# Nanobody substitutions against a Nocardia colli DUF4873 domain-containing protein

Target, the DUF4873 domain-containing protein from Nocardia colli: MAQRSAADRSPHAGADYYGDATLVVRGVEVPVRLELRGYPEPTDGVYRWVGRIEANDALTEILGDEQRTACVVRAGADARPAVVGDRDLWDRYRIMGKSTPPYPLP

Starting nanobody (both chains are numbered sequentially): EVQLVESGGGLVQAGGSLRLFCAASGFISSKGFAAWLRQAPGKRREWVALITSRGTTMYADSVKDRFTISRDNAKNTVSLQMNSLKPEDTAIYFCARLTDSRKLLWGQGTQVTVSS

Predicted structure:
């Protein structure tokens, strides 16, 4: 049986999107890098997407210890409502949304 | 309640320069970011520039390399140097500052008009 390629071991191999984005939070645009992955929720069929935002000085100053703050995430031309918060020990915020993601679906 | 007051706006010809200032009526901690936003007639308010408490700056693509945000923590002021102005820079410019309570304070704005 053939082994998986070395590319499958990258730290972002499981992401549906990894790259630049813009978060709009409290009227301020924050350029970020983030990783997103999505799945159809089996209990209601609504597509969900979730990920982490790489540590970002401006975002930490805006959000602090907030658990759930409304935002808009823009990747390229696509802007989608999302919720951001729950900073981890490495100052990376969780971001999540429902329905259409800000990245192309496969 | 602390208030932000913008100044330095006015009428300028295309290619010219203006410097905006944002002053606080009282104490605001220097540990929060400061930002400039603008709103043109009939358009949404848009982000222009941001400077963090550590001095990291960020700019909208439309103003990058033409505008410079800076802060003077001793005077508790924030400024925006605007060079190579274009008619599409015409807008009301607003200062925003994050307080220690993570409340965002806004100024009332200053008009900038760039004529061709």
């Amino acid at each position: 049986m053939a082994q998986r390629s070395a590319a499958d071991r990258s730290p972002h191999a499981g992401a549906d999107y990894y790259g630049d984005a813009t978060l709009v939070v409290r009227g301020v645009e924050v350029p970020v890098r983030l990783e997103l992955r999505g799945y159809p929720e089996p209990t209601d069929g609504v597509y969900r997407w979730v990920g982490r935002i790489e540590a970002n000085d401006a975002l930490t100053e805006i959000l602090g210890d907030e658990q759930r703050t409304a935002c808009v995430v823009r990747a390229g031309a696509d802007a989608r409502p999302a919720v951001v918060g729950d900073r981890d020990l490495w100052d990376r915020y969780r971001i999540m949304g429902k329905s259409t993601p800000p990245y192309p679906l496969p | 309640e602390v208030q932000l007051v913008e100044s330095g706006g006015g009428l300028v010809q295309a290619g010219g320069s203006l410097r905006l200032f944002c002053a606080a009526s009282g104490f605001i901690s220097s540990k929060g970011f400061a930002a400039w936003l603008r709103q043109a007639p009939g358009k949404r308010r848009e982000w222009v520039a941001l400077i963090t408490s550590r001095g990291t700056t960020m700019y909208a693509d439309s103003v990058k390399d033409r505008f410079t945000i800076s802060r003077d923590n001793a005077k508790n002021t924030v400024s925006l140097q605007m060079n190579s102005l274009k008619p599409e820079d015409t807008a009301i410019y607003f200062c925003a500052r994050l307080t220690d309570s993570r409340k965002l304070l806004w100024g009332q704005g200053t008009q900038v008009t760039v004529s061709s």

All structures and binding effects here are inferred by computation, not observed in experiments.

## p.Leu50Ile and p.Lys103Glu

With p.Leu50Ile and p.Lys103Glu on the binder, predicted binding is up versus the starting design. In CDR2, Leu50 only grazes target Val28 and Ala58, whereas Ile50 packs against target Pro31. In CDR3, Glu103 brushes target Val28, where Lys103 has no steady contact, and binder Arg102 gains a salt bridge to target Glu66. Either substitution could be responsible, and both carry forward in the running best.

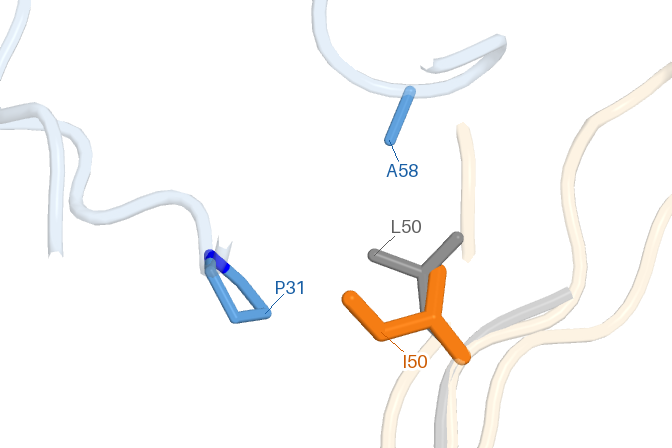
p.Leu50Ile near target Pro31 and Ala58, with the old side chain gray, the new one orange and target residues blue. These views use one predicted model apiece and draw its polar contacts as dashes; the discussion ignores those that don't recur across predictions.

## p.Ser53Ile and p.Leu98Tyr

Together, p.Ser53Ile and p.Leu98Tyr are predicted to impair binding severely, and the variant has no reliable modeled pose. In the running best, Ser53 in CDR2 hydrogen-bonds to target Glu61, while Leu98 in CDR3 rests against target Glu61 and Ile62. Isoleucine lacks the hydroxyl, and tyrosine may be too bulky for that stretch of helix. Neither is kept.

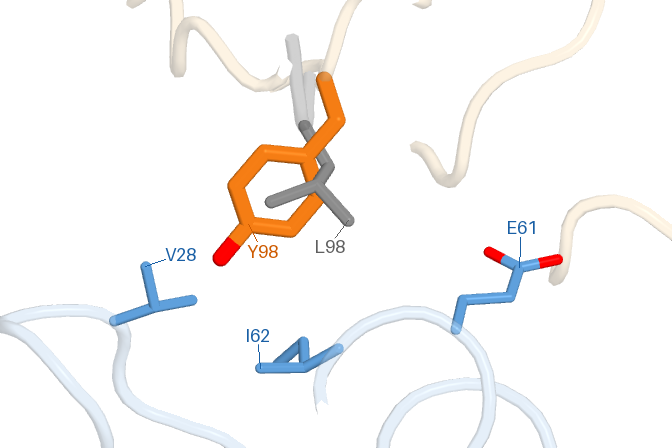
p.Leu98Tyr beside target Val28, Glu61 and Ile62.

## p.Lys31Asp and p.Glu103Gly

Modeling suggests that p.Lys31Asp with p.Glu103Gly greatly loosens binding versus the running best, leaving no trustworthy pose. Lys31 in CDR1 only skims target Glu61, and Glu103 only skims target Val28, so contacts hardly explain the drop. Aspartate might repel Glu61, or glycine might make CDR3 too flexible. The pair is dropped.

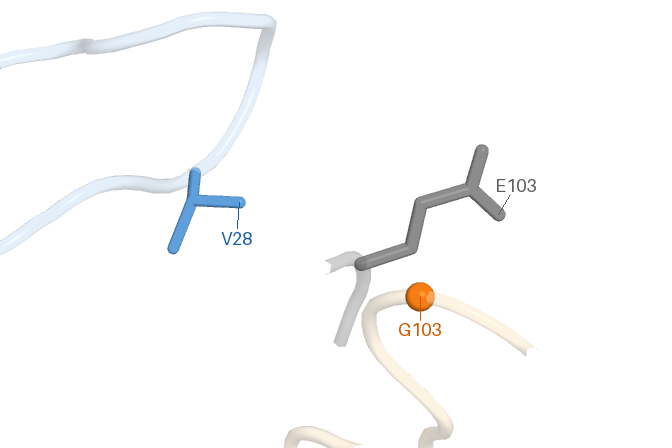
p.Glu103Gly near target Val28.

## p.Phe33Arg and p.Arg102Met

Upon p.Phe33Arg and p.Arg102Met, the complex is predicted to form far less readily, with no dependable pose. Phe33 in CDR1 covers target Ala58 and Ile62, a nonpolar patch that should suit a charge poorly. Arg102, although close to the like-charged target Arg26, bonds to target Glu66 and the Ile62 backbone, which methionine's side chain cannot do. Both original residues stay.

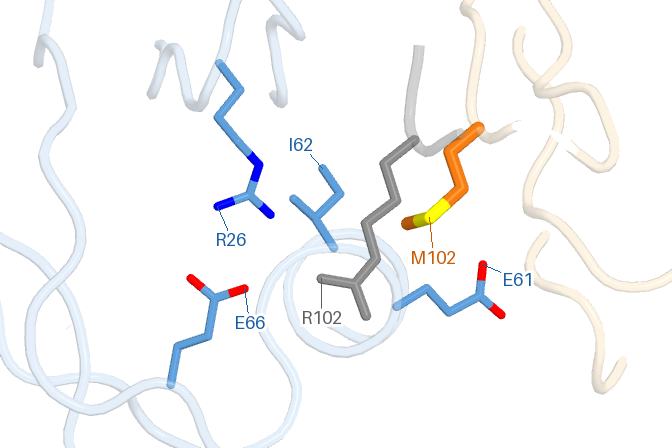
p.Arg102Met among target Arg26, Glu61, Ile62 and Glu66.

## p.Thr52Arg and p.Leu104Val

The binder bearing p.Thr52Arg and p.Leu104Val is expected to engage the target far less tightly than the running best, and it cannot be placed with confidence. Thr52 in CDR2 hydrogen-bonds to target Asp57 and packs against it and Ala58, where arginine may not fit. In CDR3, valine may fall short of target Val28, which Leu104 reaches. The running best stands.

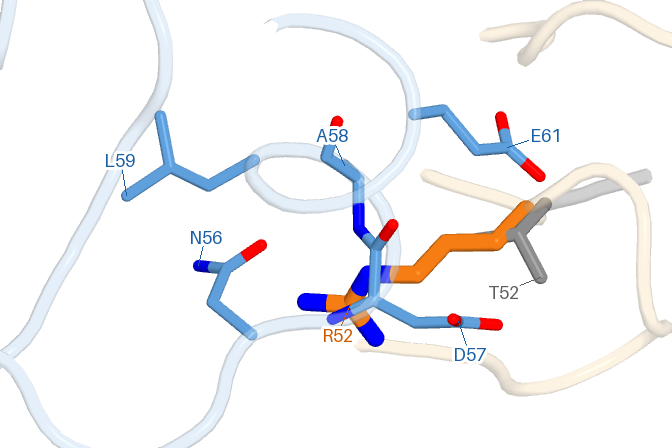
p.Thr52Arg beside target Asp57, Ala58 and Glu61.

## p.Ser53Lys and p.Met58Tyr

Introducing p.Ser53Lys and p.Met58Tyr keeps predicted affinity about level. Lys53 retains the backbone hydrogen bond to target Glu61 but lacks serine's side-chain bond, and binder Arg102 loses its salt bridge to target Glu66. Where Met58 in CDR2 lightly touches target Asn56 and Ala58, Tyr58 packs on target Pro31 and hydrogen-bonds to the Asp57 backbone. Gains and losses may cancel, and the variant is not adopted.

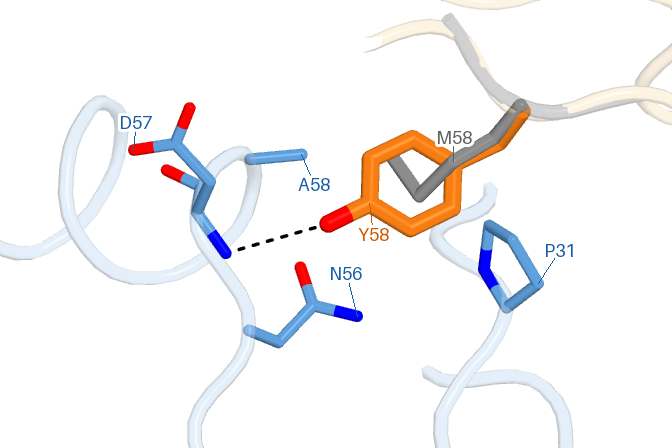
p.Met58Tyr near target Pro31, Asn56, Asp57 and Ala58.

## p.Phe33Met and p.Arg54Trp

With p.Phe33Met and p.Arg54Trp, computed binding is down versus the running best. Met33 preserves phenylalanine's contacts and adds packing on target Glu61. In CDR2, Trp54 merely leans on target Asp57, where Arg54 forms a salt bridge. Binder Thr52 also loses its hydrogen bond to Asp57, and binder Arg102 its bridge to target Glu66. The lost polar bonds plausibly outweigh the added packing, including binder Trp106 on target Gly27. Neither substitution is retained.

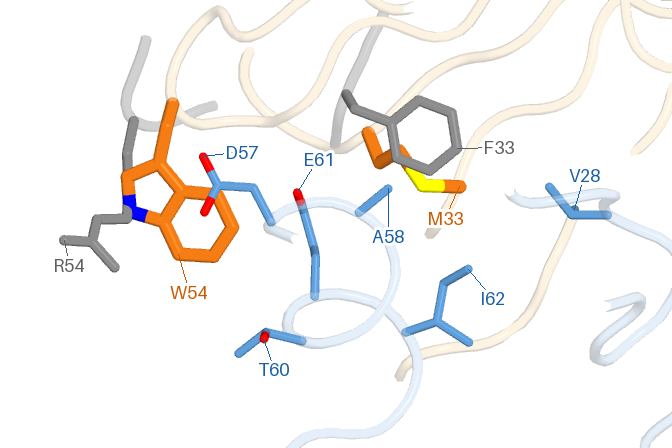
p.Phe33Met and p.Arg54Trp with target Asp57, Ala58, Glu61 and Ile62.

## p.Ser30Gly and p.Leu104Phe

The pair p.Ser30Gly and p.Leu104Phe is predicted to improve binding. Position 30 in CDR1 has no steady target contact either way. Leu104 packs only on target Val28, whereas the larger Phe104 also reaches target Arg26 and Ile62, making it the likelier, though unproven, contributor. Binder Arg44, Arg102 and Trp106 gain packing on target Arg74, Leu63 and Gly27 respectively, while binder Phe33 loses its backbone hydrogen bond to target Glu61. This variant becomes the running best.

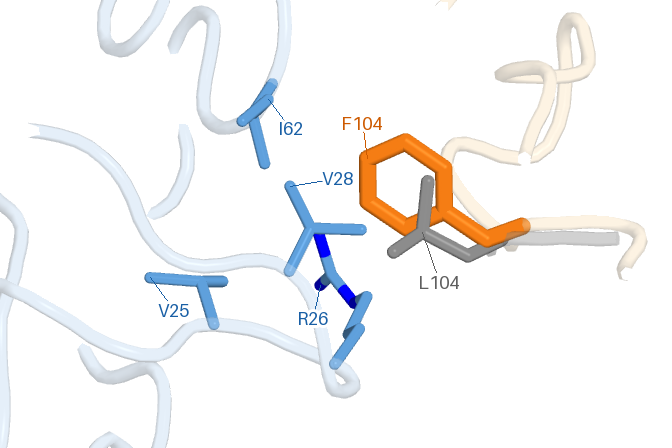
p.Leu104Phe beside target Val25, Arg26, Val28 and Ile62.

## p.Thr52Ala and p.Phe104Glu

Modeling suggests that p.Thr52Ala with p.Phe104Glu loosens binding sharply, and no credible pose emerges. Alanine gives up Thr52's hydrogen bond to target Asp57 and some of the bulk that meets target Ala58. Glutamate replaces the ring lying on target Val28 and Ile62 with a charge that is presumably costly to bury. Both are discarded.

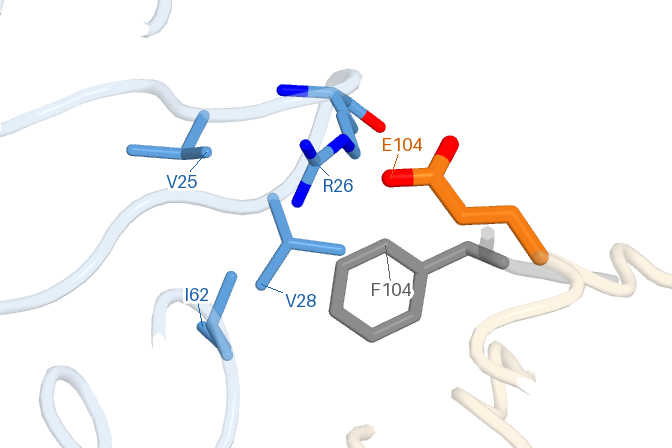
p.Phe104Glu near target Arg26, Val28 and Ile62.

## p.Thr52Val and p.Arg54His

Upon p.Thr52Val and p.Arg54His, the complex is predicted to form about as readily. Valine, shaped much like threonine, still packs on target Ala58 but no longer engages target Asp57, and neither does binder Thr56. His54 replaces the salt bridge to Asp57 with a hydrogen bond and packing. I infer that shape matters more than the hydroxyl at 52, and that a hydrogen bond can serve at 54. The running best is unchanged.

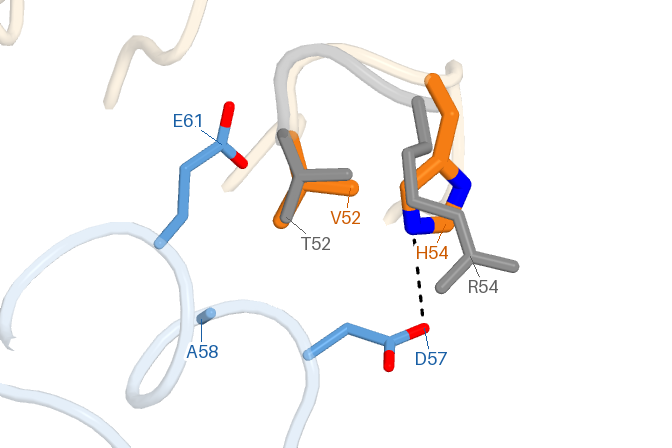
p.Thr52Val and p.Arg54His with target Asp57, Ala58 and Glu61.

## p.Ser53Gly and p.Arg102Tyr

The binder bearing p.Ser53Gly and p.Arg102Tyr is predicted to engage far less tightly than the running best, with no convincing pose. Glycine removes Ser53's side-chain bond to target Glu61, although the Lys53 variant tolerates that loss. Arg102 hydrogen-bonds to the target Ile62 backbone and packs on Ile62 and Leu63, an arrangement a rigid, uncharged ring may not reproduce. Neither carries forward.

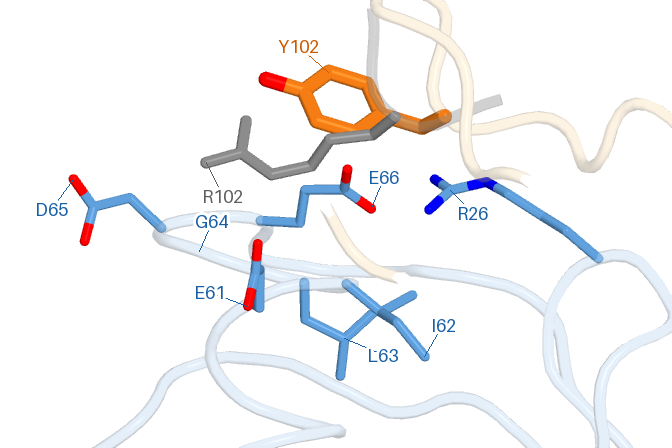
p.Arg102Tyr near target Glu61, Ile62, Leu63 and Glu66.

## p.Thr52Ser and p.Arg102Ser

Introducing p.Thr52Ser and p.Arg102Ser greatly lowers predicted affinity. Ser52 keeps a hydroxyl yet leaves target Asp57 and Ala58, only grazing Glu61, and binder Thr56 and Met58 lose their holds on Asp57 and Ala58 too. Ser102 gives up arginine's hydrogen bond and packing, just brushing target Arg26, Ile62 and Glu66. Serine seems too small at one or both sites, and the pair is set aside.

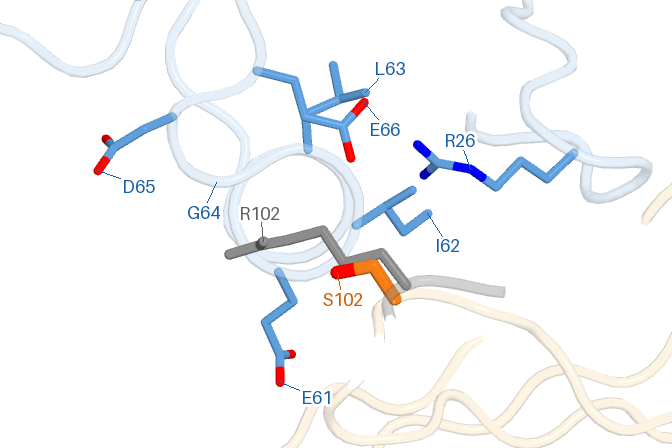
p.Arg102Ser among target Arg26, Ile62, Leu63 and Glu66.

## p.Ile28Leu and p.Phe33Leu

With p.Ile28Leu and p.Phe33Leu, predicted binding is up versus the running best. Position 28 in CDR1 makes no lasting target contact before or after. Leu33 covers target Ala58, Glu61 and Ile62 as Phe33 does, and restores the backbone hydrogen bond to Glu61, perhaps because a smaller side chain lets the loop settle. Binder Arg102 gains a bond to the target Glu61 backbone but stops packing on Leu63. Both substitutions join the running best.

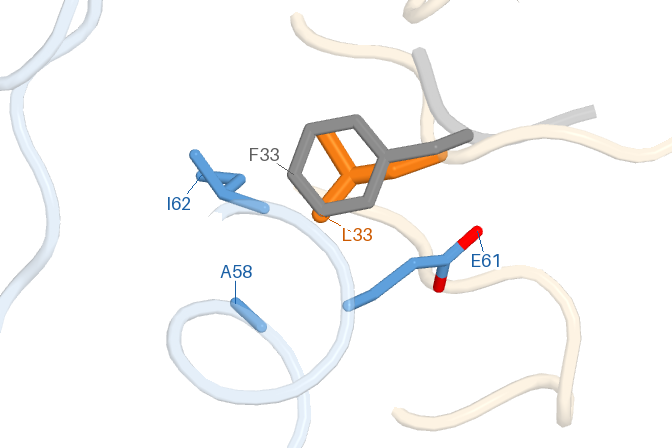
p.Phe33Leu against target Ala58, Glu61 and Ile62.

## p.Arg102His and p.Phe104Ser

Combined, p.Arg102His and p.Phe104Ser are expected to impair binding badly. Arg102 links target Arg26 and Glu61 through hydrogen bonds, whereas His102 bonds to the target Ile62 backbone instead. Ser104 bonds to the Arg26 backbone but abandons phenylalanine's packing on target Arg26, Val28 and Ile62, and binder Trp106 loses Val28 as well. The new polar bonds apparently cannot replace that coverage, so neither is kept.

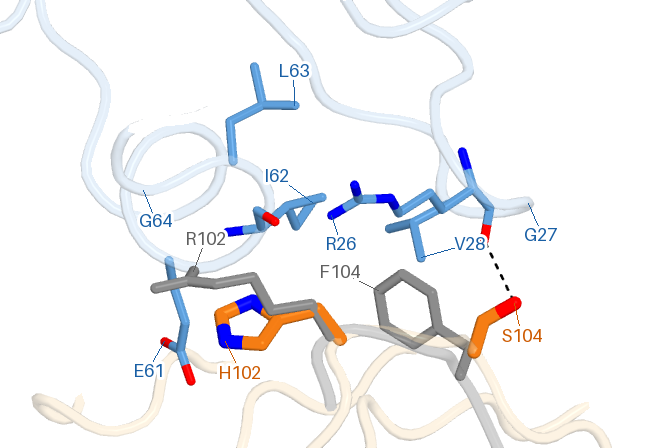
p.Arg102His and p.Phe104Ser with target Arg26, Val28, Glu61 and Ile62.

## p.Leu33Pro and p.Thr56Ser

The modeled complex suggests that p.Leu33Pro with p.Thr56Ser loosens binding substantially. Pro33, which has no backbone NH, loses the hydrogen bond to target Glu61 and the packing on Ala58. In CDR2, Ser56 only skims target Asp57, which Thr56 bonds to and packs against. Binder Thr52 and Arg54 also lose their bonds to Asp57, and binder Leu98 leaves Glu61. Binder Arg102's regained bridge to target Glu66 seems small compensation, and the variant is dropped.

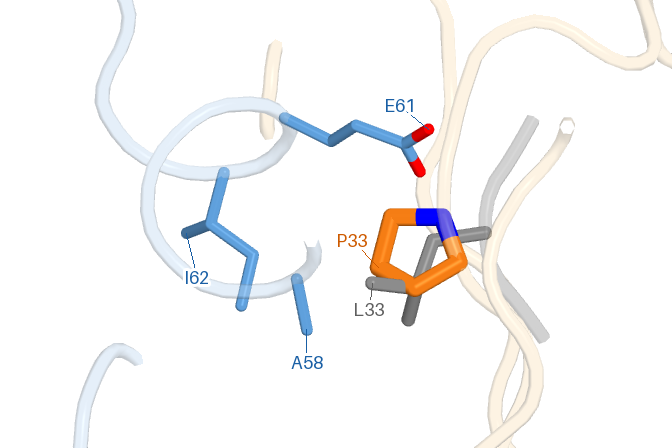
p.Leu33Pro beside target Ala58, Glu61 and Ile62.

## p.Gly32Pro and p.Leu33Lys

Upon p.Gly32Pro and p.Leu33Lys, the complex is expected to form far less readily, and its pose is unresolved. Gly32 has only slight contact with target Glu61, but proline could distort CDR1. Lysine, like arginine earlier, brings a charge to where Leu33 covers target Ala58 and Ile62. The running best stays.

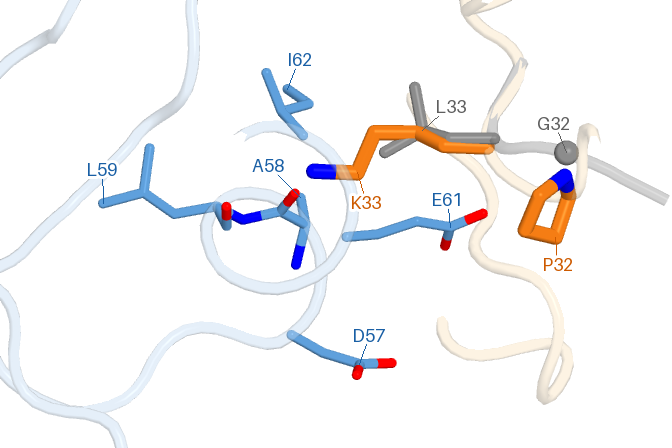
p.Gly32Pro and p.Leu33Lys near target Ala58, Glu61 and Ile62.

## p.Gly32Arg and p.Leu98Thr

The binder bearing p.Gly32Arg and p.Leu98Thr is modeled as engaging much less tightly than the running best. Arg32, like glycine, only grazes target Glu61, forming no salt bridge. Thr98 also just brushes Glu61, probably being too short to pack on it and Ile62 as leucine does. Binder Trp47 and Arg102 lose backbone hydrogen bonds to target Glu29 and Arg26 respectively. Neither substitution is adopted.

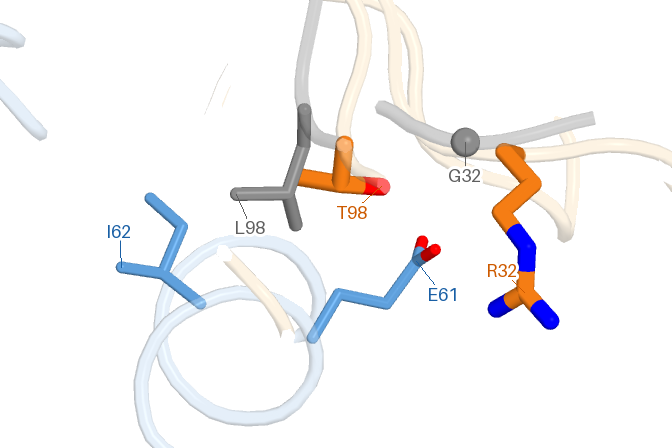
p.Gly32Arg and p.Leu98Thr beside target Glu61 and Ile62.

## p.Ser53Asp and p.Leu98Gln

Introducing p.Ser53Asp and p.Leu98Gln lowers computed affinity steeply and leaves no reliable pose. Aspartate would face the like-charged target Glu61, which Ser53 hydrogen-bonds to. Glutamine puts a polar amide where Leu98 packs on target Glu61 and Ile62. Either could explain the result, and both are discarded.

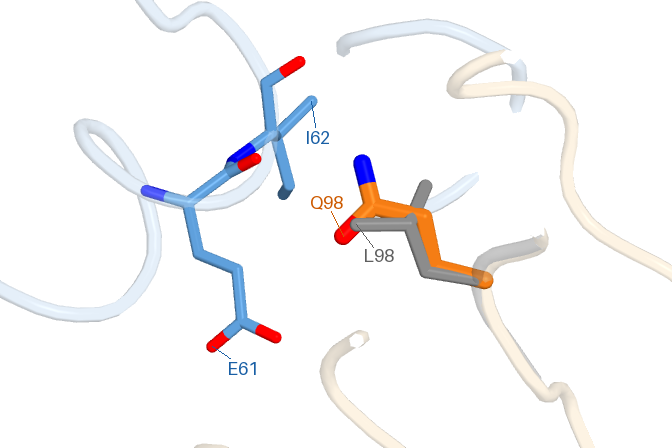
p.Leu98Gln near target Glu61 and Ile62.

## p.Leu33Lys and p.Arg102Tyr

With p.Leu33Lys and p.Arg102Tyr, predicted binding is far down versus the running best, and the binder cannot be confidently positioned. The substitutions replace Leu33's nonpolar cover of target Ala58 and Ile62, and Arg102's side-chain bond to the target Glu61 backbone. Each also appears in an earlier variant predicted to bind poorly, but never alone, so their effects remain entangled. Neither is kept.

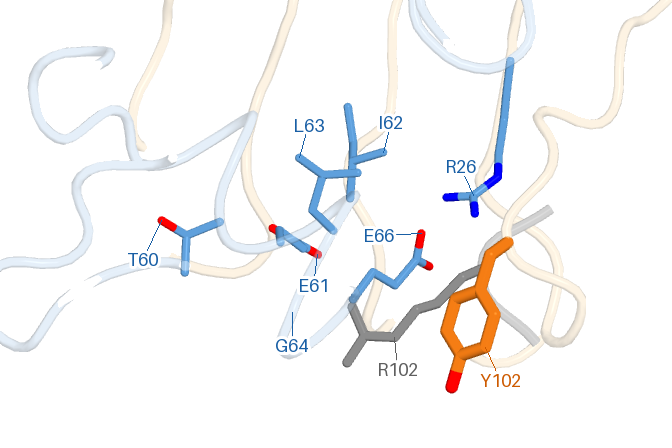
p.Arg102Tyr among target Arg26, Glu61, Ile62 and Glu66.

## What the predictions favor

The best design overall carries p.Ile28Leu, p.Ser30Gly, p.Phe33Leu, p.Leu50Ile, p.Lys103Glu and p.Leu104Phe. It is predicted to bind far better than the starting nanobody, with moderate confidence in the modeled interface.

Final sequence: EVQLVESGGGLVQAGGSLRLFCAASGFLSGKGLAAWLRQAPGKRREWVAIITSRGTTMYADSVKDRFTISRDNAKNTVSLQMNSLKPEDTAIYFCARLTDSREFLWGQGTQVTVSS

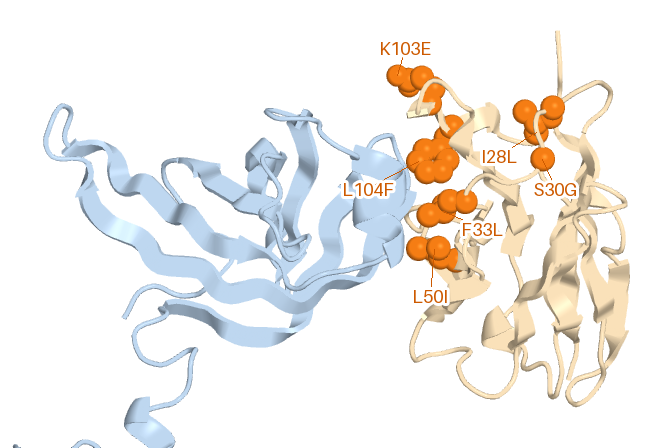
The final complex, with the target pale blue, the binder pale orange and side chains that differ from the start as orange spheres.

Because all substitutions come in pairs, preferences at single positions are inferences. The predictions favor nonpolar cover of the target's helical Ala58, Glu61 and Ile62 and the nearby strand residue Val28. That means leucine at binder positions 33 and 98, and a large hydrophobe such as phenylalanine at 104. Binder Met58 and framework Trp47 and Trp106 extend the packing over target Pro31, Glu29 and Gly27, while framework Arg44 forms a salt bridge to target Glu29.

The target's acidic Asp57 and Glu61 favor hydrogen-bond donors in CDR2. Binder Thr52, Arg54 and Thr56 surround Asp57, and Ser53 holds Glu61. Position 52 seems to need a small branched side chain, with valine tolerated alongside His54, and Lys53 is tolerated alongside Tyr58. Arginine is favored at binder position 102, where it bonds to the target backbone at Glu61 and every variant replacing it has much weaker predicted binding.

The predictions argue against charge or proline at binder position 33, replacing Gly32, polar or aromatic residues at 98, small or charged residues at 104, and acidic side chains facing target Glu61.